Mutations of a helical minibinder against BtrG

The binder covers a mixed surface of helices, loops and some strand on the butirosin biosynthesis protein BtrG from Enterococcus. Aromatic and leucine side chains form a hydrophobic patch, glutamates add negative charge, and a helix near the C-terminus extends the site. All structures here, and all effects on binding, are computer predictions rather than experimental findings.

Target sequence: MNHELSKTLPLFTYGSLMENFFNYELYLKDRIKEKPQKARMKGELYHLDTKGYPALLPGSQWVYGEVLELLDFEQDIQVLDQLEGFNQGVPNEYHREKTTVYGWNETTQSYDRPLTAYVYRYAVEHDPTFEQHRILLATGDWRHYMEKNTTKTSEKQES

Starting binder sequence: SKEELKAKMRREMAEAYAESKPIIKGLLAKYVASGDEADRAESKRVRAELGKQYLEMRMALEAV

This is the structural model for those sequences.
């Protein structure tokens, strides 16, 4: 009874689960209540160059992403936990944690709507190669990083 | 025409998505059967590669 009430929360995404990315299309598009809303949270964001996906660590910089609500939290979050390697009986790749995020307010044109959400924080303690392949994203914006670097890759291949 | 090009690109994206789904589903099923973290990691690596290709196609469509 009380377990279900304490477990249901929105999800903050900052990587391939954001709208218009592949994992969003595969796993979220038909499993959320409304389209994702812009949001940000405090942290420190990296791209893992050899893996092709981001890592969120604790920090004091702004990390830009999206917040969404799952249609059937208990069912849908288990799929995401599997994909992210959380609580699968082996050392985690990510930890699902509660955090404060700030949603975008179109009226005020600012991130002034605080809420509690789940986020997948990278389990850096289980990645001995982290220092070798991390790229700090000083902007806190993985969408921008990927769009910039993906375009650059395509242009080289066309020449 | 511009509209013909957009329609062609949408079809190509739909085809890429349809081709990718069974590959990803198969890799995830392999992990579920094995319980081996290496299989989960491989599934995630392949999703990242296919996801980058999909992003390229979507960005190209948006530029038209």
């Amino acid at each position: 009874m009380n377990h279900e009430l304490s477990k249901t929360l929105p999800l903050f995404t900052y990587g391939s689960l954001m709208e218009n990315f592949f994992n969003y299309e595969l796993y979220l598009k038909d499993r959320i209540k409304e389209k994702p809303q812009k949001a940000r949270m405090k942290g420190e964001l990296y791209h893992l160059d050899t893996k092709g996906y981001p890592a969120l660590l604790p920090g004091s910089q702004w990390v830009y992403g999206e917040v969404l609500e799952l249609l059937d939290f208990e069912q849908d979050i288990q799929v995401l936990d599997q994909l992210e390697g959380f609580n699968q009986g082996v050392p985690n790749e990510y930890h699902r944690e509660k955090t404060t995020v700030y949603g975008w307010n179109e009226t005020t044109q600012s991130y002034d709507r605080p809420l509690t959400a789940y986020v997948y924080r990278y389990a850096v303690e289980h990645d001995p190669t982290f220092e070798q392949h991390r790229i700090l994203l000083a902007t806190g914006d993985w969408r921008h990083y990927m769009e910039k670097n993906t375009t650059k890759t395509s242009e080289k291949q066309e020449s | 025409s511009k509209e013909e090009l957009k329609a062609k690109m949408r079809r190509e994206m739909a085809e890429a998505y349809a081709e990718s789904k069974p590959i990803i589903k198969g890799l995830l099923a392999k992990y579920v059967a094995s319980g081996d973290e290496a299989d989960r990691a491989e599934s995630k690596r392949v999703r990242a590669e296919l996801g980058k290709q999909y992003l390229e196609m979507r960005m190209a469509l948006e530029a038209v």

The 64-residue binder meets the target with two helices. In helix 1, Y17, S20 and I24 gather around target F22, and L28 reaches target Q82 and L83. Helix 2 runs from R40 and K44, beside target E93, past target F22 to L55, E56 and M59, which rest on the target helix bearing M146, E147 and T150. Each design is made from, and compared with, the incumbent: the best design so far, initially the starting binder. Mutations are always in the binder.

1. G51N+L55F changes a glycine that only grazes target F22 and a leucine that lies against target F21, M146 and T150. The design is predicted to bind worse, and the starting binder remains the incumbent. No reliable pose emerges. Both mutations add bulk to helix 2 and may crowd the interface, but their effects cannot be separated.

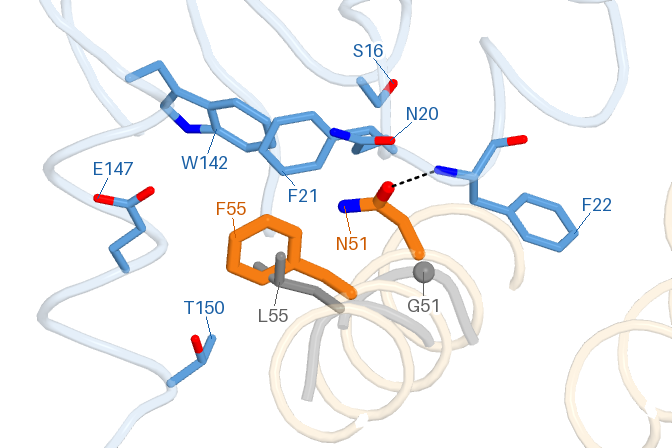
G51N+L55F near target F21, F22, E147 and T150, with old side chains in gray, new ones in orange and target residues in blue. Here and below, any dashes link polar atoms that lie close in one sampled model; the text follows the consensus of the predictions, so the two can differ.

2. I24Q+G51S replaces a helix 1 isoleucine that contacts target F22 and L26, together with the same glycine. This pair is also predicted to bind worse. The binder cannot be placed with confidence, so the contacts offer no explanation and neither mutation can be singled out.

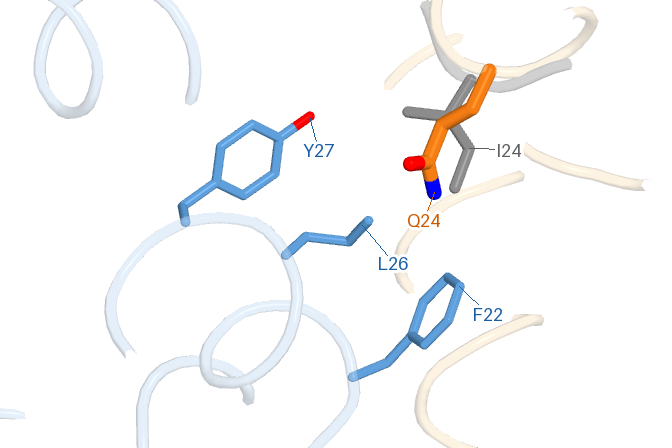
I24Q, overlaid on the incumbent's pose, with target F22, L26 and Y27.

3. R40K alters a helix 2 arginine that hydrogen-bonds to the backbone of target L83, lies against target G85 and forms a salt bridge with target E93. Predicted binding is worse, and the pose is uncertain. Since lysine keeps the positive charge, the result suggests that arginine's longer reach or its flat, hydrogen-bonding guanidinium group matters here.

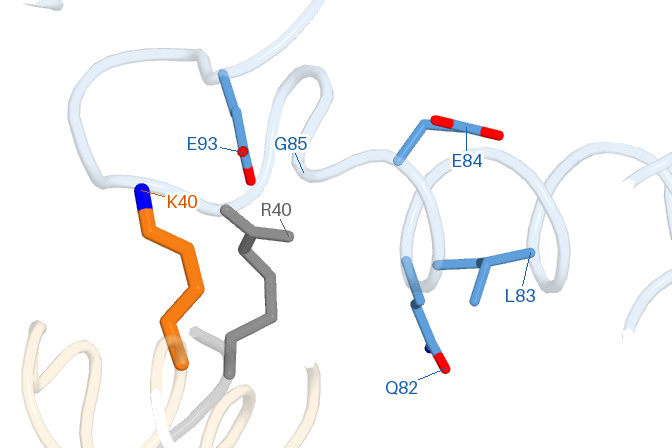
R40K with target L83, E84, G85 and E93.

4. R47N shortens an arginine in the middle of helix 2 that makes only glancing contact with target F22, N23, Y27 and L83. The design is predicted to bind far better and becomes the incumbent. N47 hydrogen-bonds to target N23, while binder K21 gains contact with target L26, and binder K25 and L28 with target Y27. The salt bridges from R40 to target E93 and from R58 to target E25 are lost. A compact, neutral amide probably fits here better than a long cation, letting helix 1 settle against the target.

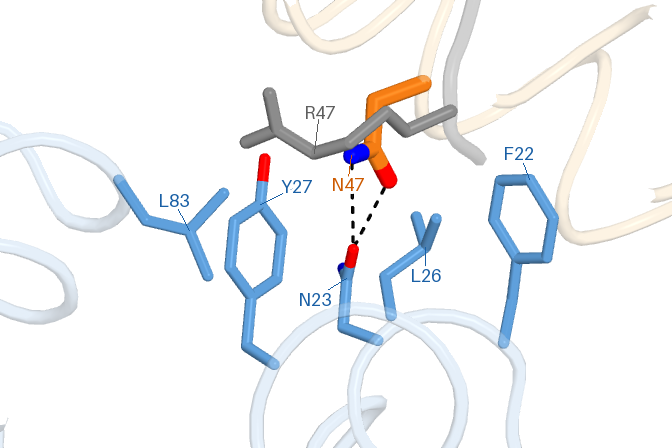
R47N with target F22, N23, Y27 and L83.

5. Y54E exchanges a helix 2 tyrosine, which rests on target F22 and E25, for an acid. It is predicted to bind worse than the R47N incumbent. E54 still touches target F22 but not E25, and binder R58 loses its salt bridge to target E147, along with its proximity to the like-charged target R143. A carboxylate likely covers the phenylalanine less well than a ring does, and target E25 may repel it.

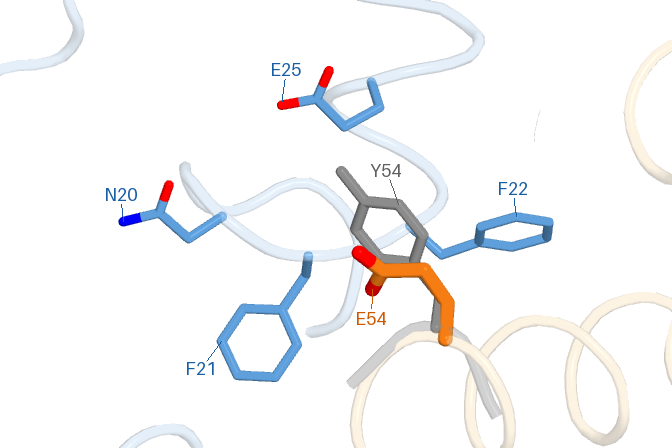
Y54E with target F21, F22 and E25.

6. E37L+G51S mutates a glutamate that meets target loop residues V90 and P91, and the glycine at the edge of target F22. Predicted binding is about the same, so the incumbent stays. L37 keeps the contact with target V90, and S51 now sits against target F22. Position 37 apparently needs no charge, and a small side chain seems acceptable at 51 in this background.

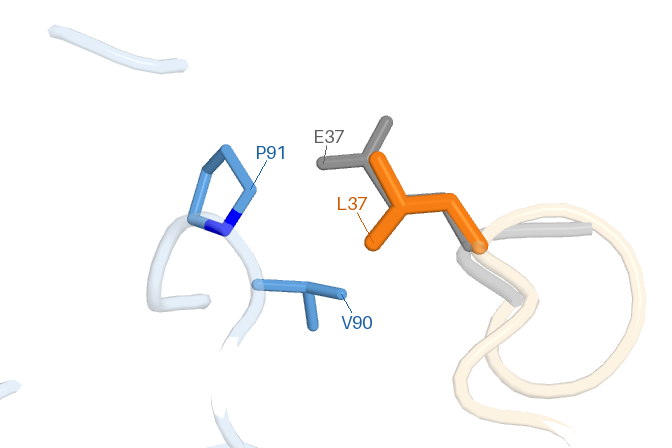
E37L with target V90 and P91.

7. K44Q neutralizes a helix 2 lysine that lies on target Y53, hydrogen-bonds to the backbone of target L83 and forms salt bridges with target E84 and E93. The design is predicted to bind about as well as the incumbent and is not retained. Q44 hardly engages the target, but binder R40 trades its hydrogen bond to the backbone of target P91 for bonds to the backbone of target Q82 and L83. Either the lysine's salt bridges contribute little, or this rearrangement compensates.

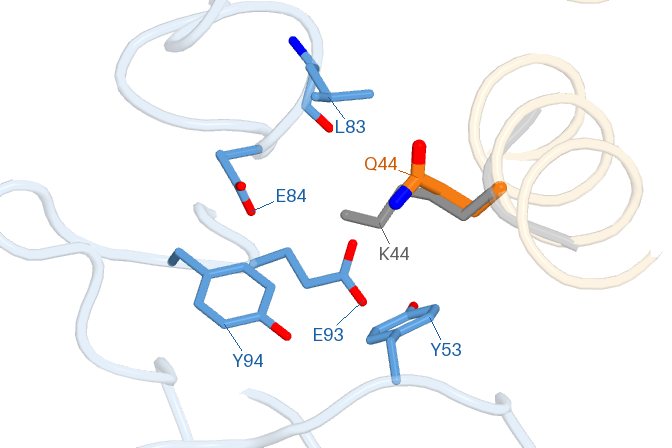
K44Q with target Y53, L83, E84 and E93.

8. R40L removes the arginine that, in the incumbent, hydrogen-bonds to the backbone of target P91. The mutant is predicted to bind far worse. L40 only brushes target Q82, L83, G85 and E93, and its side chain cannot donate a hydrogen bond. Together with R40K, this suggests that the backbone carbonyls and acidic groups in this part of the target favor arginine specifically.

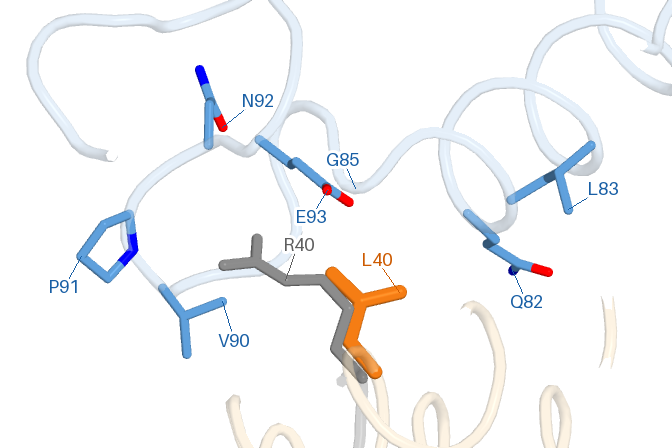
R40L with target Q82, L83, G85, P91 and E93.

9. G51M+Y54A enlarges the glycine that skims target F22 and truncates the tyrosine that covers target F22 and E25. Binding is predicted to be far worse, with no dependable pose. Methionine may obstruct the close approach of helix 2 while alanine leaves the phenylalanine exposed, though the share of each is unknown.

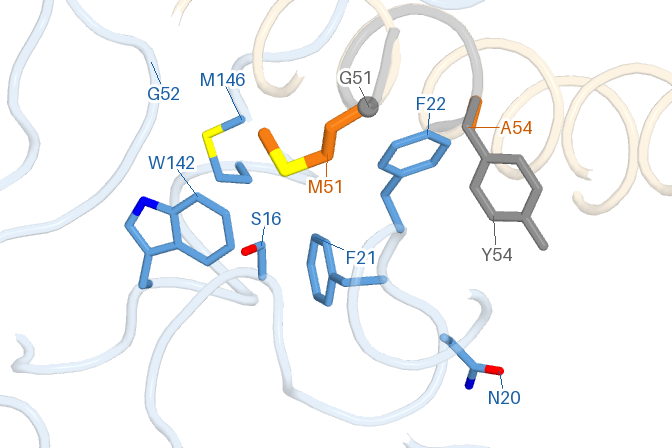
G51M+Y54A with target F21, F22, G52 and M146.

10. G35M+E56K changes a glycine in the binder's loop, in marginal contact with target V90, and a helix 2 glutamate that touches target T150. The design is predicted to bind far worse. M35 finds no stable partner, and K56 stays on target T150. Binder K21 gains a salt bridge to target E25, but Y17 loses its hydrogen bond to that residue's backbone and its contact with target L26, and S20 leaves target F22. Replacing a flexible loop glycine might alter how the helices sit, although neither mutation is tested alone.

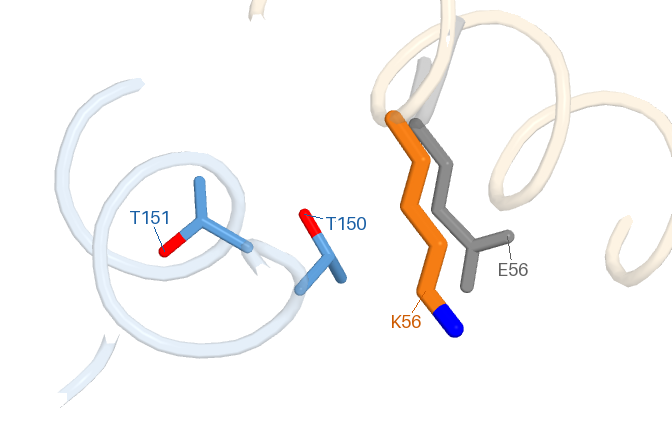
E56K with target T150 and T151.

11. E37W+E56R replaces glutamates toward opposite ends of helix 2, the first against target V90 and P91 and the second against target T150. Predicted binding is essentially unchanged, and the incumbent is kept. W37 and R56 have the same partners as their predecessors, so both positions appear permissive. Tolerance of a positive charge at 56 points tentatively to G35M as the problem in design 10.

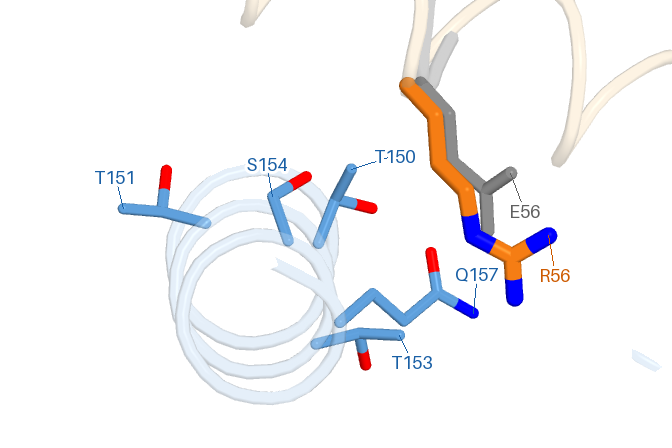
E56R with target T150, T151 and S154.

12. K25I+N47W alters a helix 1 lysine lying on target Y27 and the asparagine that hydrogen-bonds to target N23. The result is predicted to bind far worse. I25 scarcely reaches target Y27, while W47 presses against target S16, N23, Y53 and L83 without the hydrogen bond. The pose shifts, and binder L28, Y31 and R40 lose their contacts with target Q82, Q88 and P91, respectively. The indole is plausibly too large for this central site, though K25I may contribute.

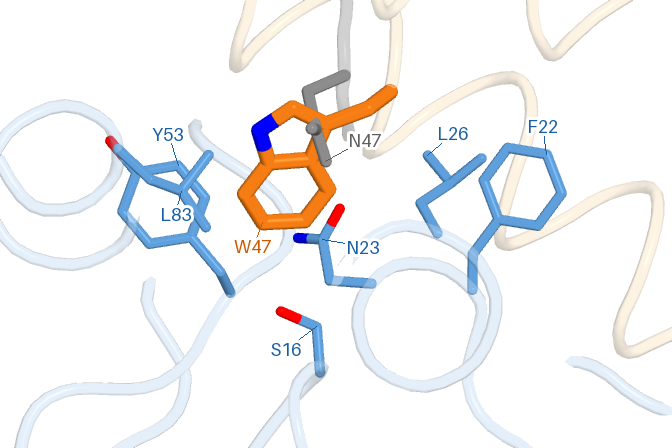
N47W with target S16, N23, Y53 and L83.

13. N47E+R58H changes the same asparagine and an arginine that hydrogen-bonds to the backbone of target N20 and pairs with target E147, close to target R143. This combination is predicted to bind far worse. E47 still hydrogen-bonds to target N23, whereas H58 merely touches target N20. Binder Y17 and R40 lose their hydrogen bonds to the target backbone and K44 loses its salt bridge to target E84, although R40 gains one to target E93. The cost may come from placing a charge among hydrophobic residues at 47, from losing the polar contacts of R58, or both.

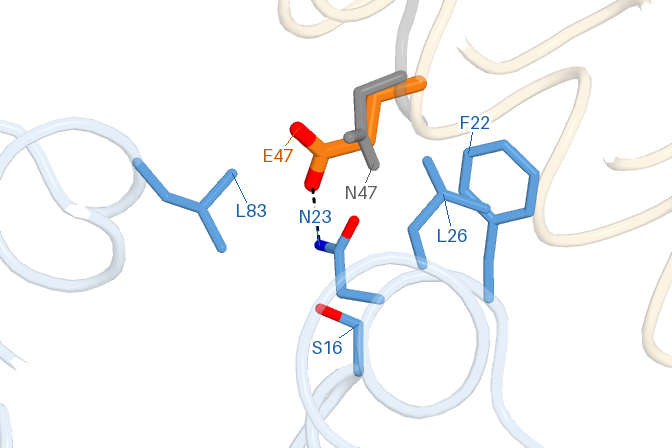
N47E with target F22, N23, L26 and L83.

14. I24N puts a polar side chain in place of the isoleucine that contacts target F22 and L26. It is predicted to bind about equally well and is not carried forward. N24 remains against target L26 and hydrogen-bonds to target Y27, while binder K25 loses contact with that tyrosine. The new bond may offset the loss of hydrophobic surface.

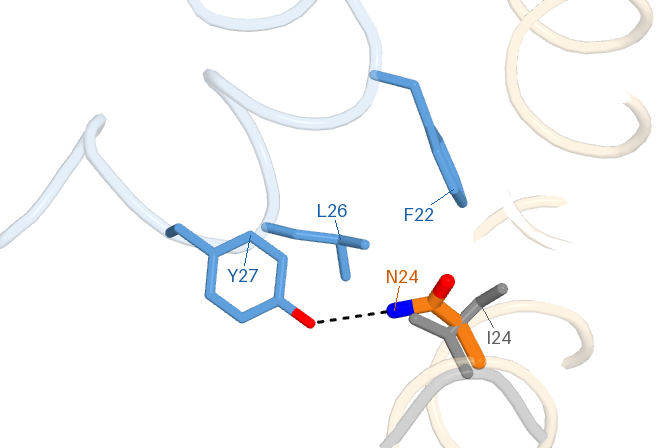
I24N with target F22, L26 and Y27.

15. L28V+K44Y shortens a helix 1 leucine touching target Y27 and Q82, and replaces the lysine that engages target Y53, L83, E84 and E93. Predicted binding stays level, leaving the incumbent in place. V28 retains only target Q82. Y44 lies against target Y53 and E93 and hydrogen-bonds to the backbone of target L83, E84 and G85, contacts that may substitute for the salt bridges.

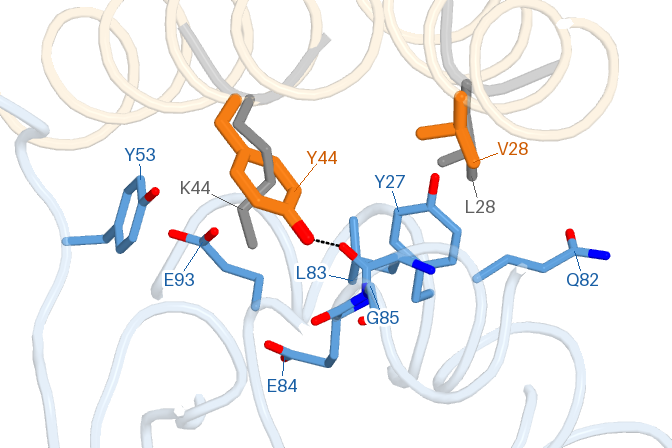
L28V+K44Y with target Y27, Y53, Q82, E84 and E93.

16. I24R+L55F mutates two hydrophobic residues, the isoleucine on target F22 and L26 and the leucine on target F21, M146 and T150. The design is predicted to bind far worse, and its placement is too uncertain to assign contacts. L55F also appears in design 1, which casts suspicion on the rigid ring, but a long, charged arginine beside the hydrophobic patch could be as disruptive.

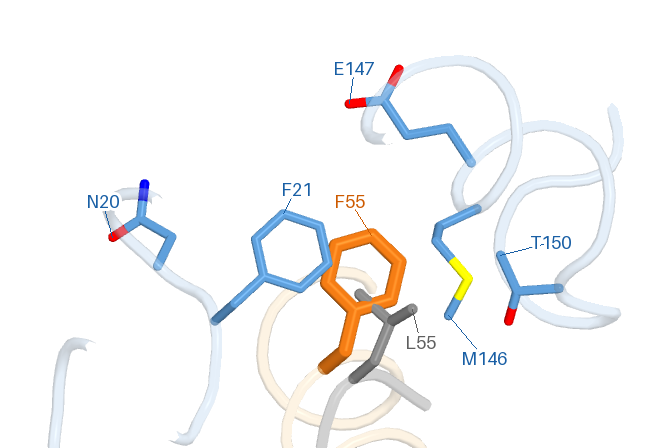
L55F with target F21, M146, E147 and T150.

17. K44Y alone replaces the lysine that rests on target Y53 and pairs with target E84 and E93. The mutant is predicted to bind much as the incumbent does and is not adopted. Y44 again contacts target Y53 and E93 and hydrogen-bonds to the backbone of target L83 and G85. Taken with K44Q, this suggests that position 44 needs no positive charge, and comparison with design 15 implies that L28V has little effect.

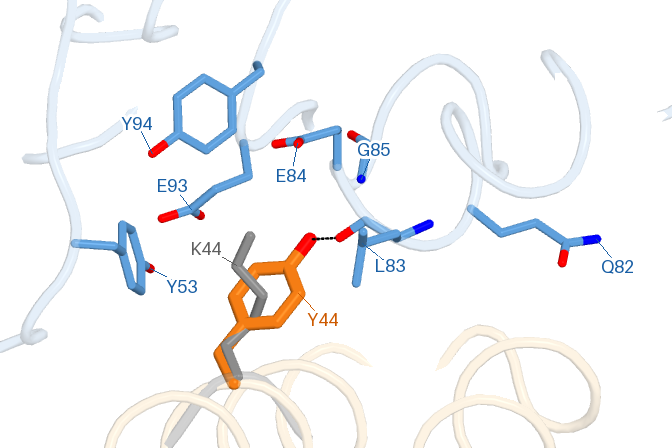
K44Y with target Y53, L83, G85 and E93.

18. Y17L+K25D changes two helix 1 residues: a tyrosine that touches target E25 and L26 and hydrogen-bonds to the E25 backbone, and the lysine on target Y27. The design is predicted to bind better and becomes the incumbent. L17 lies against target F22, E25 and L26, and D25 hydrogen-bonds to target Y27. Binder K21 and I24 also gain contact with that tyrosine, as I24 leaves target F22 and L26 and binder L28 moves from target Y27 to L83. Leucine may suit the hydrophobic patch, and aspartate is a good acceptor for a tyrosine hydroxyl, but the gain belongs to the pair.

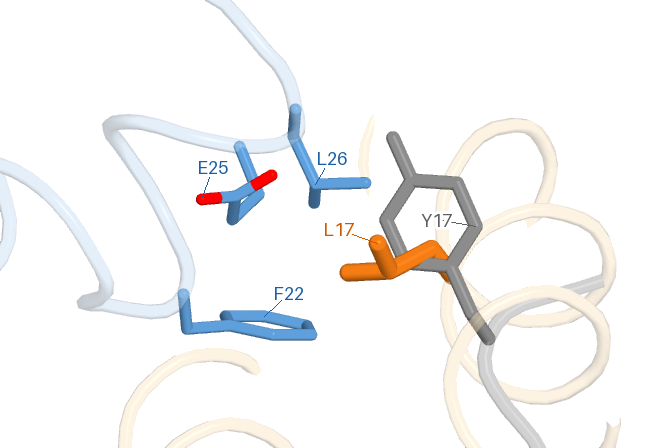
Y17L with target F22, E25 and L26.

The best design overall is design 18, which carries Y17L+K25D+R47N. It is predicted to bind far better than the starting binder, and its interface is modelled with confidence.

Final binder sequence: SKEELKAKMRREMAEALAESKPIIDGLLAKYVASGDEADRAESKRVNAELGKQYLEMRMALEAV

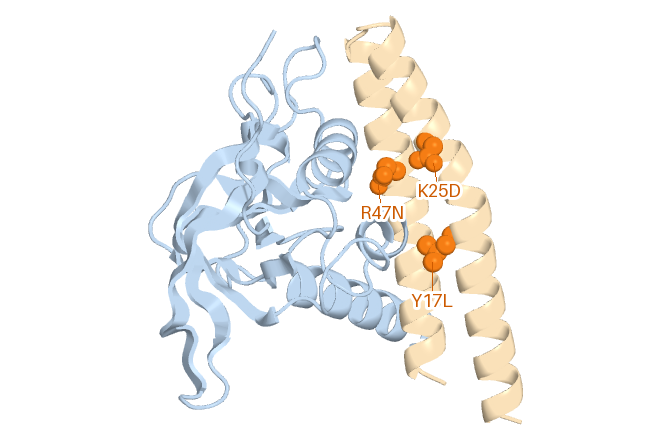
The final complex, with the target in pale blue, the binder in pale orange and the side chains of Y17L+K25D+R47N as orange spheres.

The predictions favor a binder with two specific polar residues on helix 2. Position 47 does best with a small, neutral asparagine that hydrogen-bonds to target N23, and designs with arginine, tryptophan or glutamate there fare far worse, the last two alongside other mutations. Position 40 calls for arginine, which in the final model reaches the backbone of target P91 and the carboxylate of target E93. Neither lysine nor leucine substitutes.

Around the hydrophobic patch, the favored arrangement surrounds target F22 with binder L17, S20, L50 and an aromatic Y54, and meets target Y27 with K21, I24 and a hydrogen-bonding D25. Binder L55 against target F21 and M146, and R58 between target N20 and E147, are worth keeping, although the evidence comes only from paired mutations. Positions 37, 44 and 56 accept quite different side chains without predicted gain, and 24 tolerates asparagine. The predictions argue against an acid at 54 and, less directly, against residues larger than serine at 51, arginine at 24, phenylalanine at 55 and replacement of the loop glycine at 35.